# Designing a minibinder against a GAF domain-containing protein

The target is a GAF domain-containing protein from a Chloroflexota bacterium.

Target sequence: MERNYHDYYQALYRVAQTVNSSLDLREVLSELTRSVTEATGFKACSLRLLAPDRNRLLPAAVHGLSSAYVDKGPVLLENSPIDRLIIAGEVVQITDAASDPRWQYPEETETEGICSVLSVPLRAKARIIGVLRTYTATPHLFDQEETQLLLALANLGALAIENARCYEETRSDYHRTLDALMGFPVAAGAM

Starting minibinder sequence: MRERIREAIAAARRSPDSAAAERMLRLLLYILFDDEDDDPEYKALVDELTDTYEAIFQALERQ

Computed backbone of the complex, before any changes:
């Protein structure tokens, strides 16, 4: 069966449109994870962001994984050799995650029906801020086109996150300036 | 900044709109990513924010 590169193009187009037209980060990141699974036919996709402690990877979007799997336990770089490689900028794939000794939570992974995993870094400018991960239900060797799709979508996700931060900082600067000029308290988020 | 974090945690815990709370906490965590304050009391407050965010995210996924 031939790969449908039209679906890859449509996923990239749709996510880029959402990034460009929405400041609702939840909407953008949810569209991103959903678009990965729809374009590839893979079981699931998740996006995690590095917490300020530089150790915890916090879930930010998930598609195709049960709440039991999402709630399995904390994801910590100190316990995840795979995620340490991703945060260092590497792309990592695992053909059988439940059997790989580097993989955290092998029993939960087997119960969820996850087999192969492809993980890529989310890069904002010169730093890596998180991990985009896709999951298959059967053994799979990820090729270059699949990897390039995930990297491109990870870059769009990183852009969406940076845009949301810049917008919030600009809005905060405006309200502080108005308060200083008017002598009134600034009601954050008021519309 | 510490007052902003305390207020965000309290607002998120009281909010009937978990999706709005999640969005607010996620953005604050991203803003704090570059923060270099090493004071243990401040770091403990950031950890509480992080825990609050993760709990809300998990609750939203169960809906």
């Amino acid at each position: 069966m031939e790969r449908n590169y039209h679906d890859y193009y449509q996923a990239l187009y749709r996510v880029a449109q959402t990034v460009n037209s929405s400041l609702d980060l939840r909407e953008v990141l949810s569209e991103l994870t959903r678009s990965v699974t729809e374009a590839t036919g893979f079981k699931a996709c998740s996006l995690r962001l590095l917490a300020p402690d530089r150790n915890r990877l916090l879930p930010a979007a998930v598609h195709g994984l049960s709440s039991a799997y999402v709630d399995k336990g904390p994801v910590l770089l100190e316990n995840s050799p795979i995620d340490r490689l991703i945060i260092a900028g590497e792309v990592v794939q695992i053909t059988d995650a439940a059997s790989d000794p580097r993989w955290q939570y092998p029993e939960e992974t087997e119960t969820e029906g996850i087999c192969s995993v492809l993980s890529v870094p989310l890069r904002a400018k010169a730093r890596i801020i998180g991990v985009l991960r896709t999951y298959t239900a059967t053994p799979h060797l990820f090729d270059q086109e699949e990897t390039q799709l995930l990297l491109a979508l990870a870059n769009l996700g990183a852009l969406a996150i940076e845009n949301a931060r810049c917008y919030e900082e600009t809005r905060s600067d405006y309200h502080r300036t108005l308060d200083a000029l008017m002598g009134f308290p600034v009601a954050a988020g008021a519309m | 900044m510490r007052e902003r974090i305390r207020e965000a945690i309290a607002a998120a815990r009281r909010s009937p709109d978990s999706a709005a709370a999640e969005r607010m906490l996620r953005l604050l965590l991203y803003i704090l990513f570059d923060d270099e304050d090493d004071d243990p009391e401040y770091k403990a407050l950031v950890d509480e924010l992080t825990d609050t965010y993760e709990a809300i995210f998990q609750a939203l996924e169960r809906q």

Every structure and outcome described here is a computational prediction, not a measurement.

## Trial 1: D51R

D51R is predicted to leave binding about where it is. Asp51, in the binder's helix 3, forms a salt bridge with Arg56 in a target loop, and arginine turns that attraction into a pairing of like charges. The tolerance suggests that this bridge contributes little, perhaps because the binder's Glu54 also pairs with the target's Arg56. The starting design remains the running best.

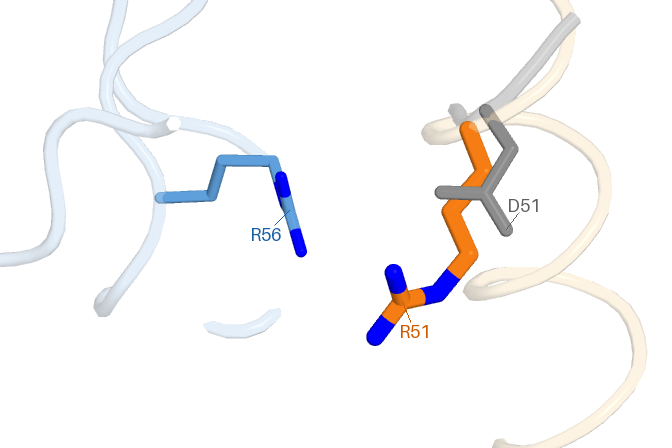
D51R beside the target's Arg56, with the old side chain in gray, the new one in orange and the target in blue. In every panel, a dashed line is a polar contact in that particular model; the discussion ignores those that don't recur across predictions.

## Trial 2: Y30F

With Y30F, the binder is neither more nor less likely to bind, by the model. Tyr30 in helix 2 lies against the target's Ile129, Ile161 and Arg165 and hydrogen bonds to Glu162. Phenylalanine lacks the hydroxyl and loses that bond. Its ring leaves the target's Ile129, stays on Ile161 and Arg165, and reaches Leu25 and Leu49. New hydrophobic contacts may offset the lost polar one. The substitution is not kept.

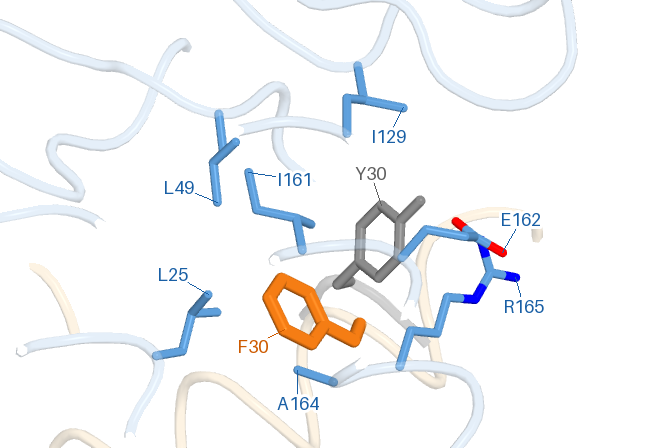
Y30F among target residues including Leu25, Leu49, Ile129, Ile161, Glu162 and Arg165.

## Trial 3: L27F

L27F is expected to make no real difference. Leu27 in helix 2 rests on the target's Ala164, whereas the larger phenylalanine rests on Glu168, one helical turn along. Meanwhile the binder's Arg4 and Ile31 both lose touch with that glutamate. Extra bulk seems only to exchange contacts, and the running best is unchanged.

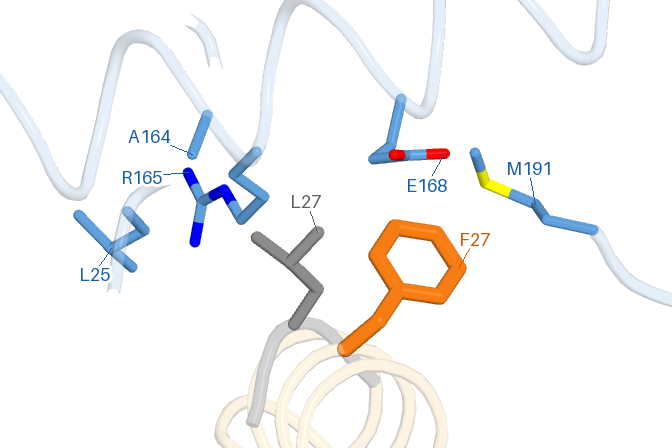
L27F near the target's Ala164, Arg165 and Glu168.

## Trial 4: E54L and F57L

Together, E54L and F57L are predicted to weaken binding greatly. In helix 3 of the running best, Glu54 makes a salt bridge with the target's Arg56 and touches Pro59, while Phe57 covers the target's Pro59, Ala60 and Val62. The variant has no reliable placement on the target, so its contacts cannot be read. Leucine supplies neither a charge nor a broad, flat ring, and either loss could be responsible. Both substitutions are dropped.

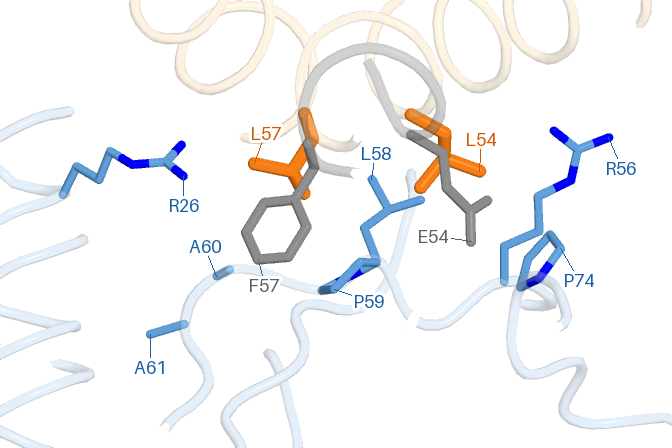
E54L and F57L with target residues including Arg56, Leu58, Pro59 and Ala60.

## Trial 5: R23K and F57H

The variant carrying R23K and F57H is expected to be a much weaker binder. Arg23 in helix 2 pairs with the target's Asp24 and leans on its Arg26, and lysine retains the positive charge. Histidine retains a ring at position 57, but a smaller, more polar one for a nonpolar patch. Again the model cannot settle on a bound arrangement. Replacing Phe57 is common to this trial and the previous one, which implicates it without isolating it. Neither substitution is kept.

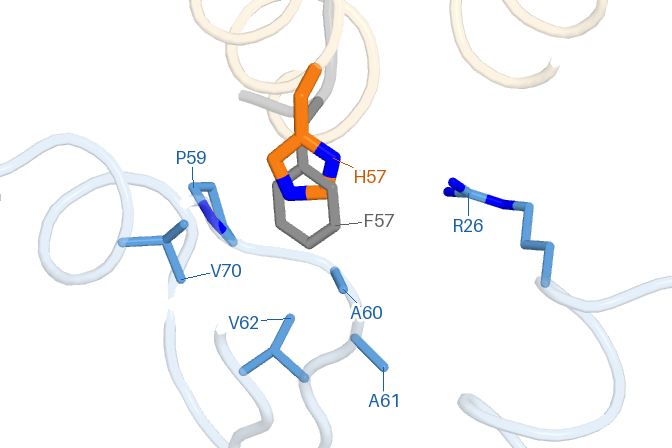
F57H beside target residues including Pro59, Ala60, Ala61 and Val62.

## Trial 6: T50E and E61L

T50E combined with E61L is predicted to strengthen binding. Both lie in helix 3. Thr50 touches the target's Arg56 and Leu58. Glutamate keeps these contacts and adds a salt bridge to Arg56, contact with Ala51 and a hydrogen bond to the backbone of Asp53, although it also approaches that aspartate's negative charge.

The binder's Glu61 only grazes the target, whereas leucine settles against the target's Val62, Ser67 and Val70, a largely nonpolar site that plausibly suits an uncharged side chain. The binder's Gln58 also gains contact with Val70. Either substitution could account for the gain, and both enter the running best.

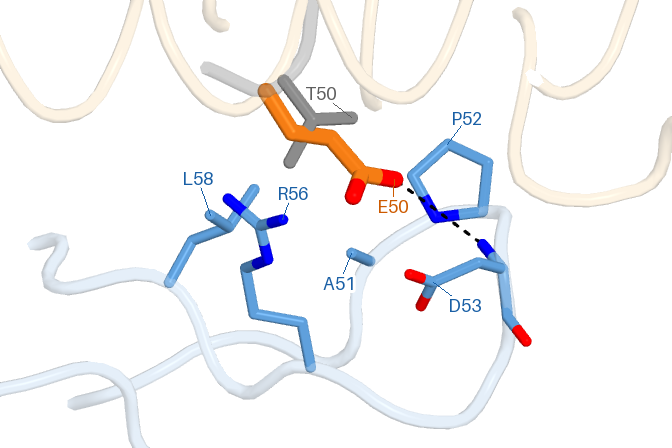
T50E with the target's Ala51, Pro52, Asp53, Arg56 and Leu58.

## Trial 7: F33L

F33L is expected to help. In the running best, Phe33 of helix 2 contacts the target's Leu50, Arg54, Arg127 and Ile129. Leucine gives up the packing against Arg54 but holds the other contacts and the backbone hydrogen bond to that arginine. Elsewhere, the binder's Arg26 reaches the target's Leu49, and its Glu50 reaches Pro52. A smaller hydrophobic side chain may let the binder sit more snugly. Leu33 is carried forward.

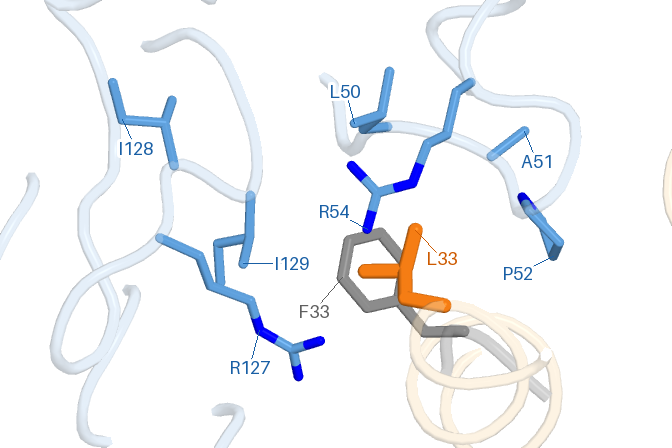
F33L among target residues including Leu50, Arg54, Arg127 and Ile129.

## Trial 8: L29V and Q58F

L29V and Q58F together are predicted to stabilize the complex greatly. Gln58 in helix 3 touches the target's Val70 and Asp71 and hydrogen bonds to the backbone of Val70. Phenylalanine gives up the bond but spreads across Pro59, Val70 and Asp71, offering a broad nonpolar face to the proline and valine.

In helix 2, Leu29 contacts the target's Pro52 and Leu58, but Val29 meets Ile161 instead, as the binder shifts on the target. Many neighbors change partners. The binder's Leu28 now lies on Pro52 and Leu58, and its Leu32 on Leu50, Pro52 and Ile129. Its Arg4 gains a salt bridge with the target's Glu168, while its Arg23 loses the one with Asp24. The gain may owe as much to this rearrangement as to either side chain. Both substitutions join the running best.

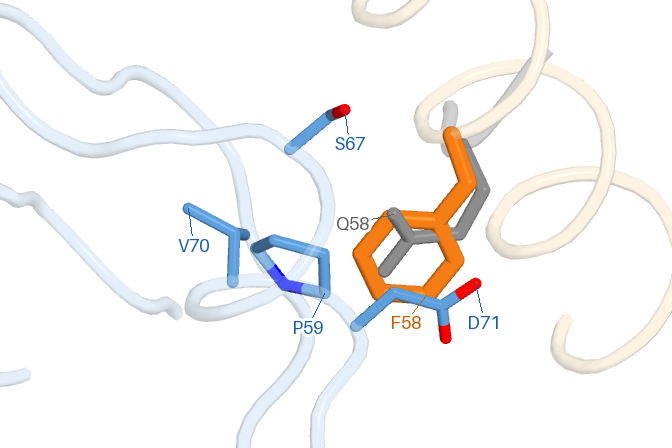
Q58F with the target's Pro59, Ser67, Val70 and Asp71.

## Trial 9: E50S and E54R

With E50S and E54R, the binder is far less likely to bind, by the model. Both glutamates in helix 3 form salt bridges with the target's Arg56 and touch its Leu58. Serine is short and neutral, and arginine brings a like charge, so both bridges are forfeited. No dependable complex emerges. Glu54 is also replaced in trial 4, hinting that it matters, though it never changes alone. The running best keeps both glutamates.

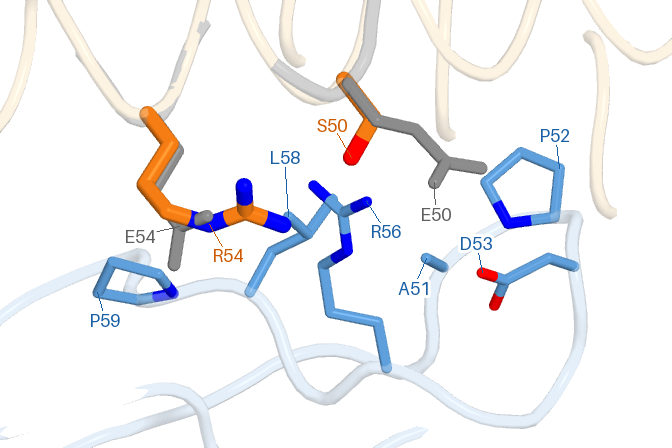
E50S and E54R laid onto the earlier design's pose, near the target's Asp53, Arg56, Leu58 and Pro59.

## Trial 10: E22W

E22W is predicted to destabilize the complex severely. Glu22 in helix 2 nestles against the target's Asp24, Leu25 and Arg26 and hydrogen bonds to the backbone of the last two. Despite the like charge of Asp24, this is a natural site for a carboxylate, which can accept bonds from backbone amides at the start of a helix. Tryptophan cannot do this and is much bulkier, which may explain why the variant finds no convincing position. Glu22 stays.

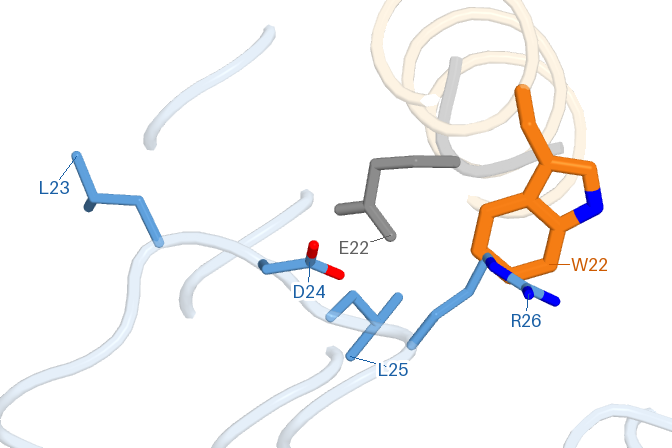
E22W laid onto the earlier design's pose, beside the target's Leu23, Asp24, Leu25 and Arg26.

## Trial 11: E50W and L61Y

E50W with L61Y is expected to hurt badly. Trp50 still contacts the target's Ala51, Pro52 and Leu58, but has neither glutamate's salt bridge to Arg56 nor its hydrogen bond to the Asp53 backbone. Tyr61 keeps leucine's partners and adds the target's Leu65, including a backbone hydrogen bond.

The binder shifts, however. Its Arg4 leaves the target's Glu168 and its Ala21 leaves Arg26, while new contacts form with the target's Thr177 and Leu178. The larger rings may disturb the overall fit, though their effects cannot be separated. Neither is kept.

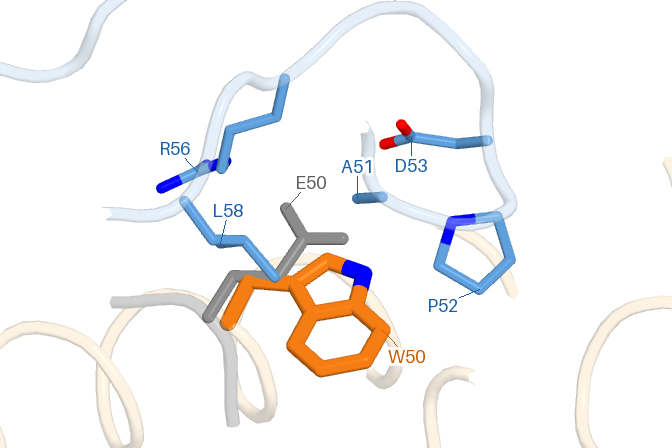
E50W with the target's Ala51, Pro52, Asp53, Arg56 and Leu58.

## Trial 12: E22Y and I31M

The combination of E22Y and I31M is expected to give a far weaker binder. In helix 2, tyrosine replaces the carboxylate that bonds to the target's Leu25 and Arg26 backbone, and flexible methionine replaces an isoleucine resting on the target's Pro52. The model finds no trustworthy complex. Since an aromatic residue at position 22 is enough for this in trial 10, E22Y is the likelier cause, and the effect of I31M is unknown. The running best stands.

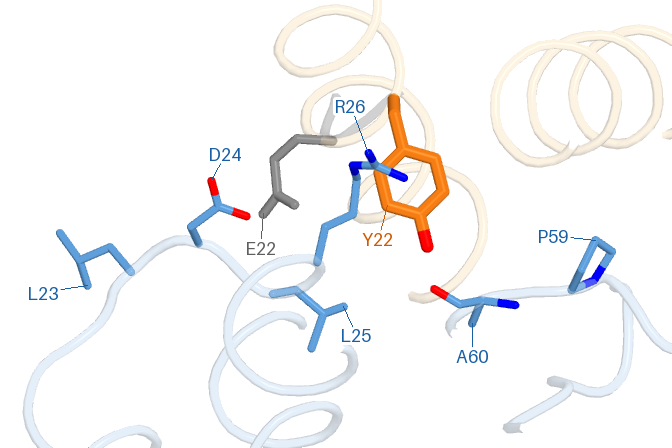
E22Y laid onto the earlier design's pose, near target residues including Asp24, Leu25 and Arg26.

## Trial 13: V29L and L61H

Binding is predicted to weaken sharply with V29L and L61H. The restored Leu29 leaves the target's Ile161 and returns to Pro52 and Leu58 as the binder shifts, and the bridge from the binder's Arg4 to the target's Glu168 is lost. This suggests that position 29 helps decide how helix 2 sits. In addition, the more polar His61 only brushes the target's Val62 and Ser67 and loses Val70. Both substitutions could contribute, and both are discarded.

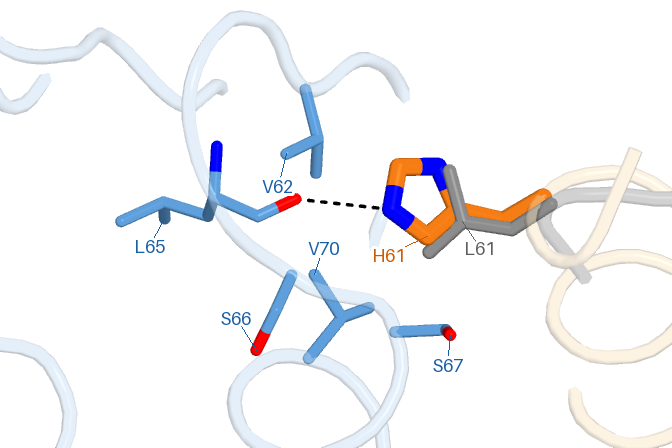
L61H near target residues including Val62, Ser67 and Val70.

## Trial 14: R26I and E50Y

R26I and E50Y together leave predicted binding essentially unchanged. The binder's Arg26 hydrogen bonds to the backbone of the target's Leu23 and touches Ala164, whereas isoleucine contacts Glu168. Tyr50 lies against the target's Ala51, Arg56 and Leu58 without glutamate's polar bonds. The binder's Glu54 also loses its bridge to Arg56, while its Arg23 gains one to the target's Glu168.

Losses and gains may cancel. The bridges from positions 50 and 54 are apparently dispensable here, so the loss of those bridges and the bulk at position 50 are incomplete explanations for trials 9 and 11. The running best is retained.

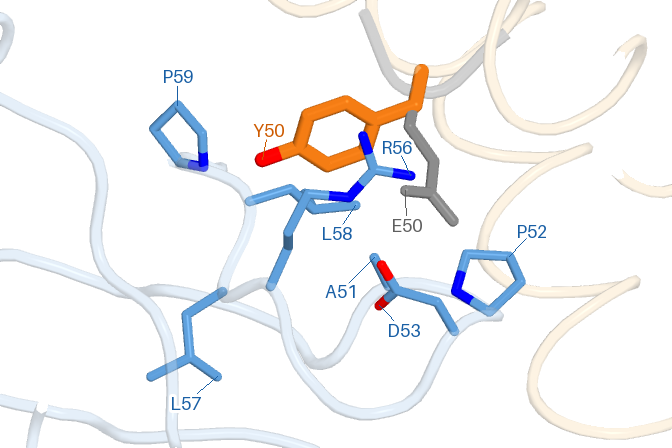
E50Y with target residues including Ala51, Asp53, Arg56 and Leu58.

## Trial 15: S18A

S18A makes the binder much less likely to bind, by the model. Ser18 in helix 2 makes only glancing contact with the target's Arg26, and alanine has no consistent partner. Yet the binder shifts, with its Ala21 leaving the target's Arg26 and its Glu22 leaving Asp24. The residue's own contacts do not explain so large an effect. Its hydroxyl may help shape this end of the binder's helix. Ser18 stays.

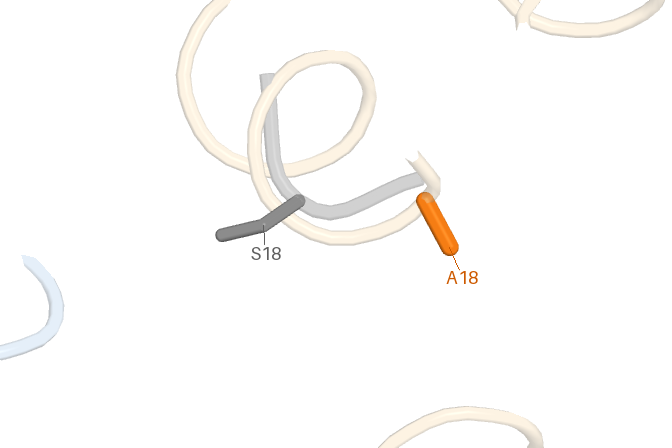
S18A, with the old binder laid onto the new pose and no target residue close enough to be drawn.

## The best design and what the predictions favor

The best design overall comes from trial 8. It carries L29V, F33L, T50E, Q58F and E61L, and is expected to be a much stronger binder than the starting design.

Final sequence: MRERIREAIAAARRSPDSAAAERMLRLLVYILLDDEDDDPEYKALVDELEDTYEAIFFALLRQ

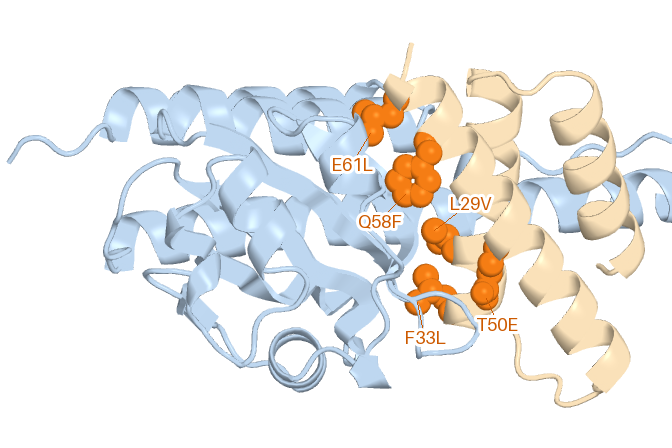
The whole final complex, with the target in pale blue, the binder in pale orange and side chains that differ from the start as orange spheres.

On the binder's helix 2, the predictions favor aliphatic side chains. Val29 meets the target's Ile161, Leu28 and Leu32 cover the patch around its Pro52, and leucine is preferred to phenylalanine at position 33. They also favor Glu22, bonded to the backbone of the target's Leu25 and Arg26, and serine over alanine at position 18.

On helix 3, the favored design presents Phe57, Phe58 and Leu61 to the target's surface from Pro59 to Val62 and around Val70, although support for each comes from paired substitutions. Acidic residues face the target's Arg56, but individual salt bridges there appear negotiable.

The predictions argue against aromatic residues at position 22 and, less certainly, against smaller replacements for Phe57, leucine or arginine at 54, and histidine or tyrosine at 61. Above all, they favor preserving the placement of the binder that arrives with Val29 and Phe58, since every later variant that shifts from it is predicted to bind much more weakly.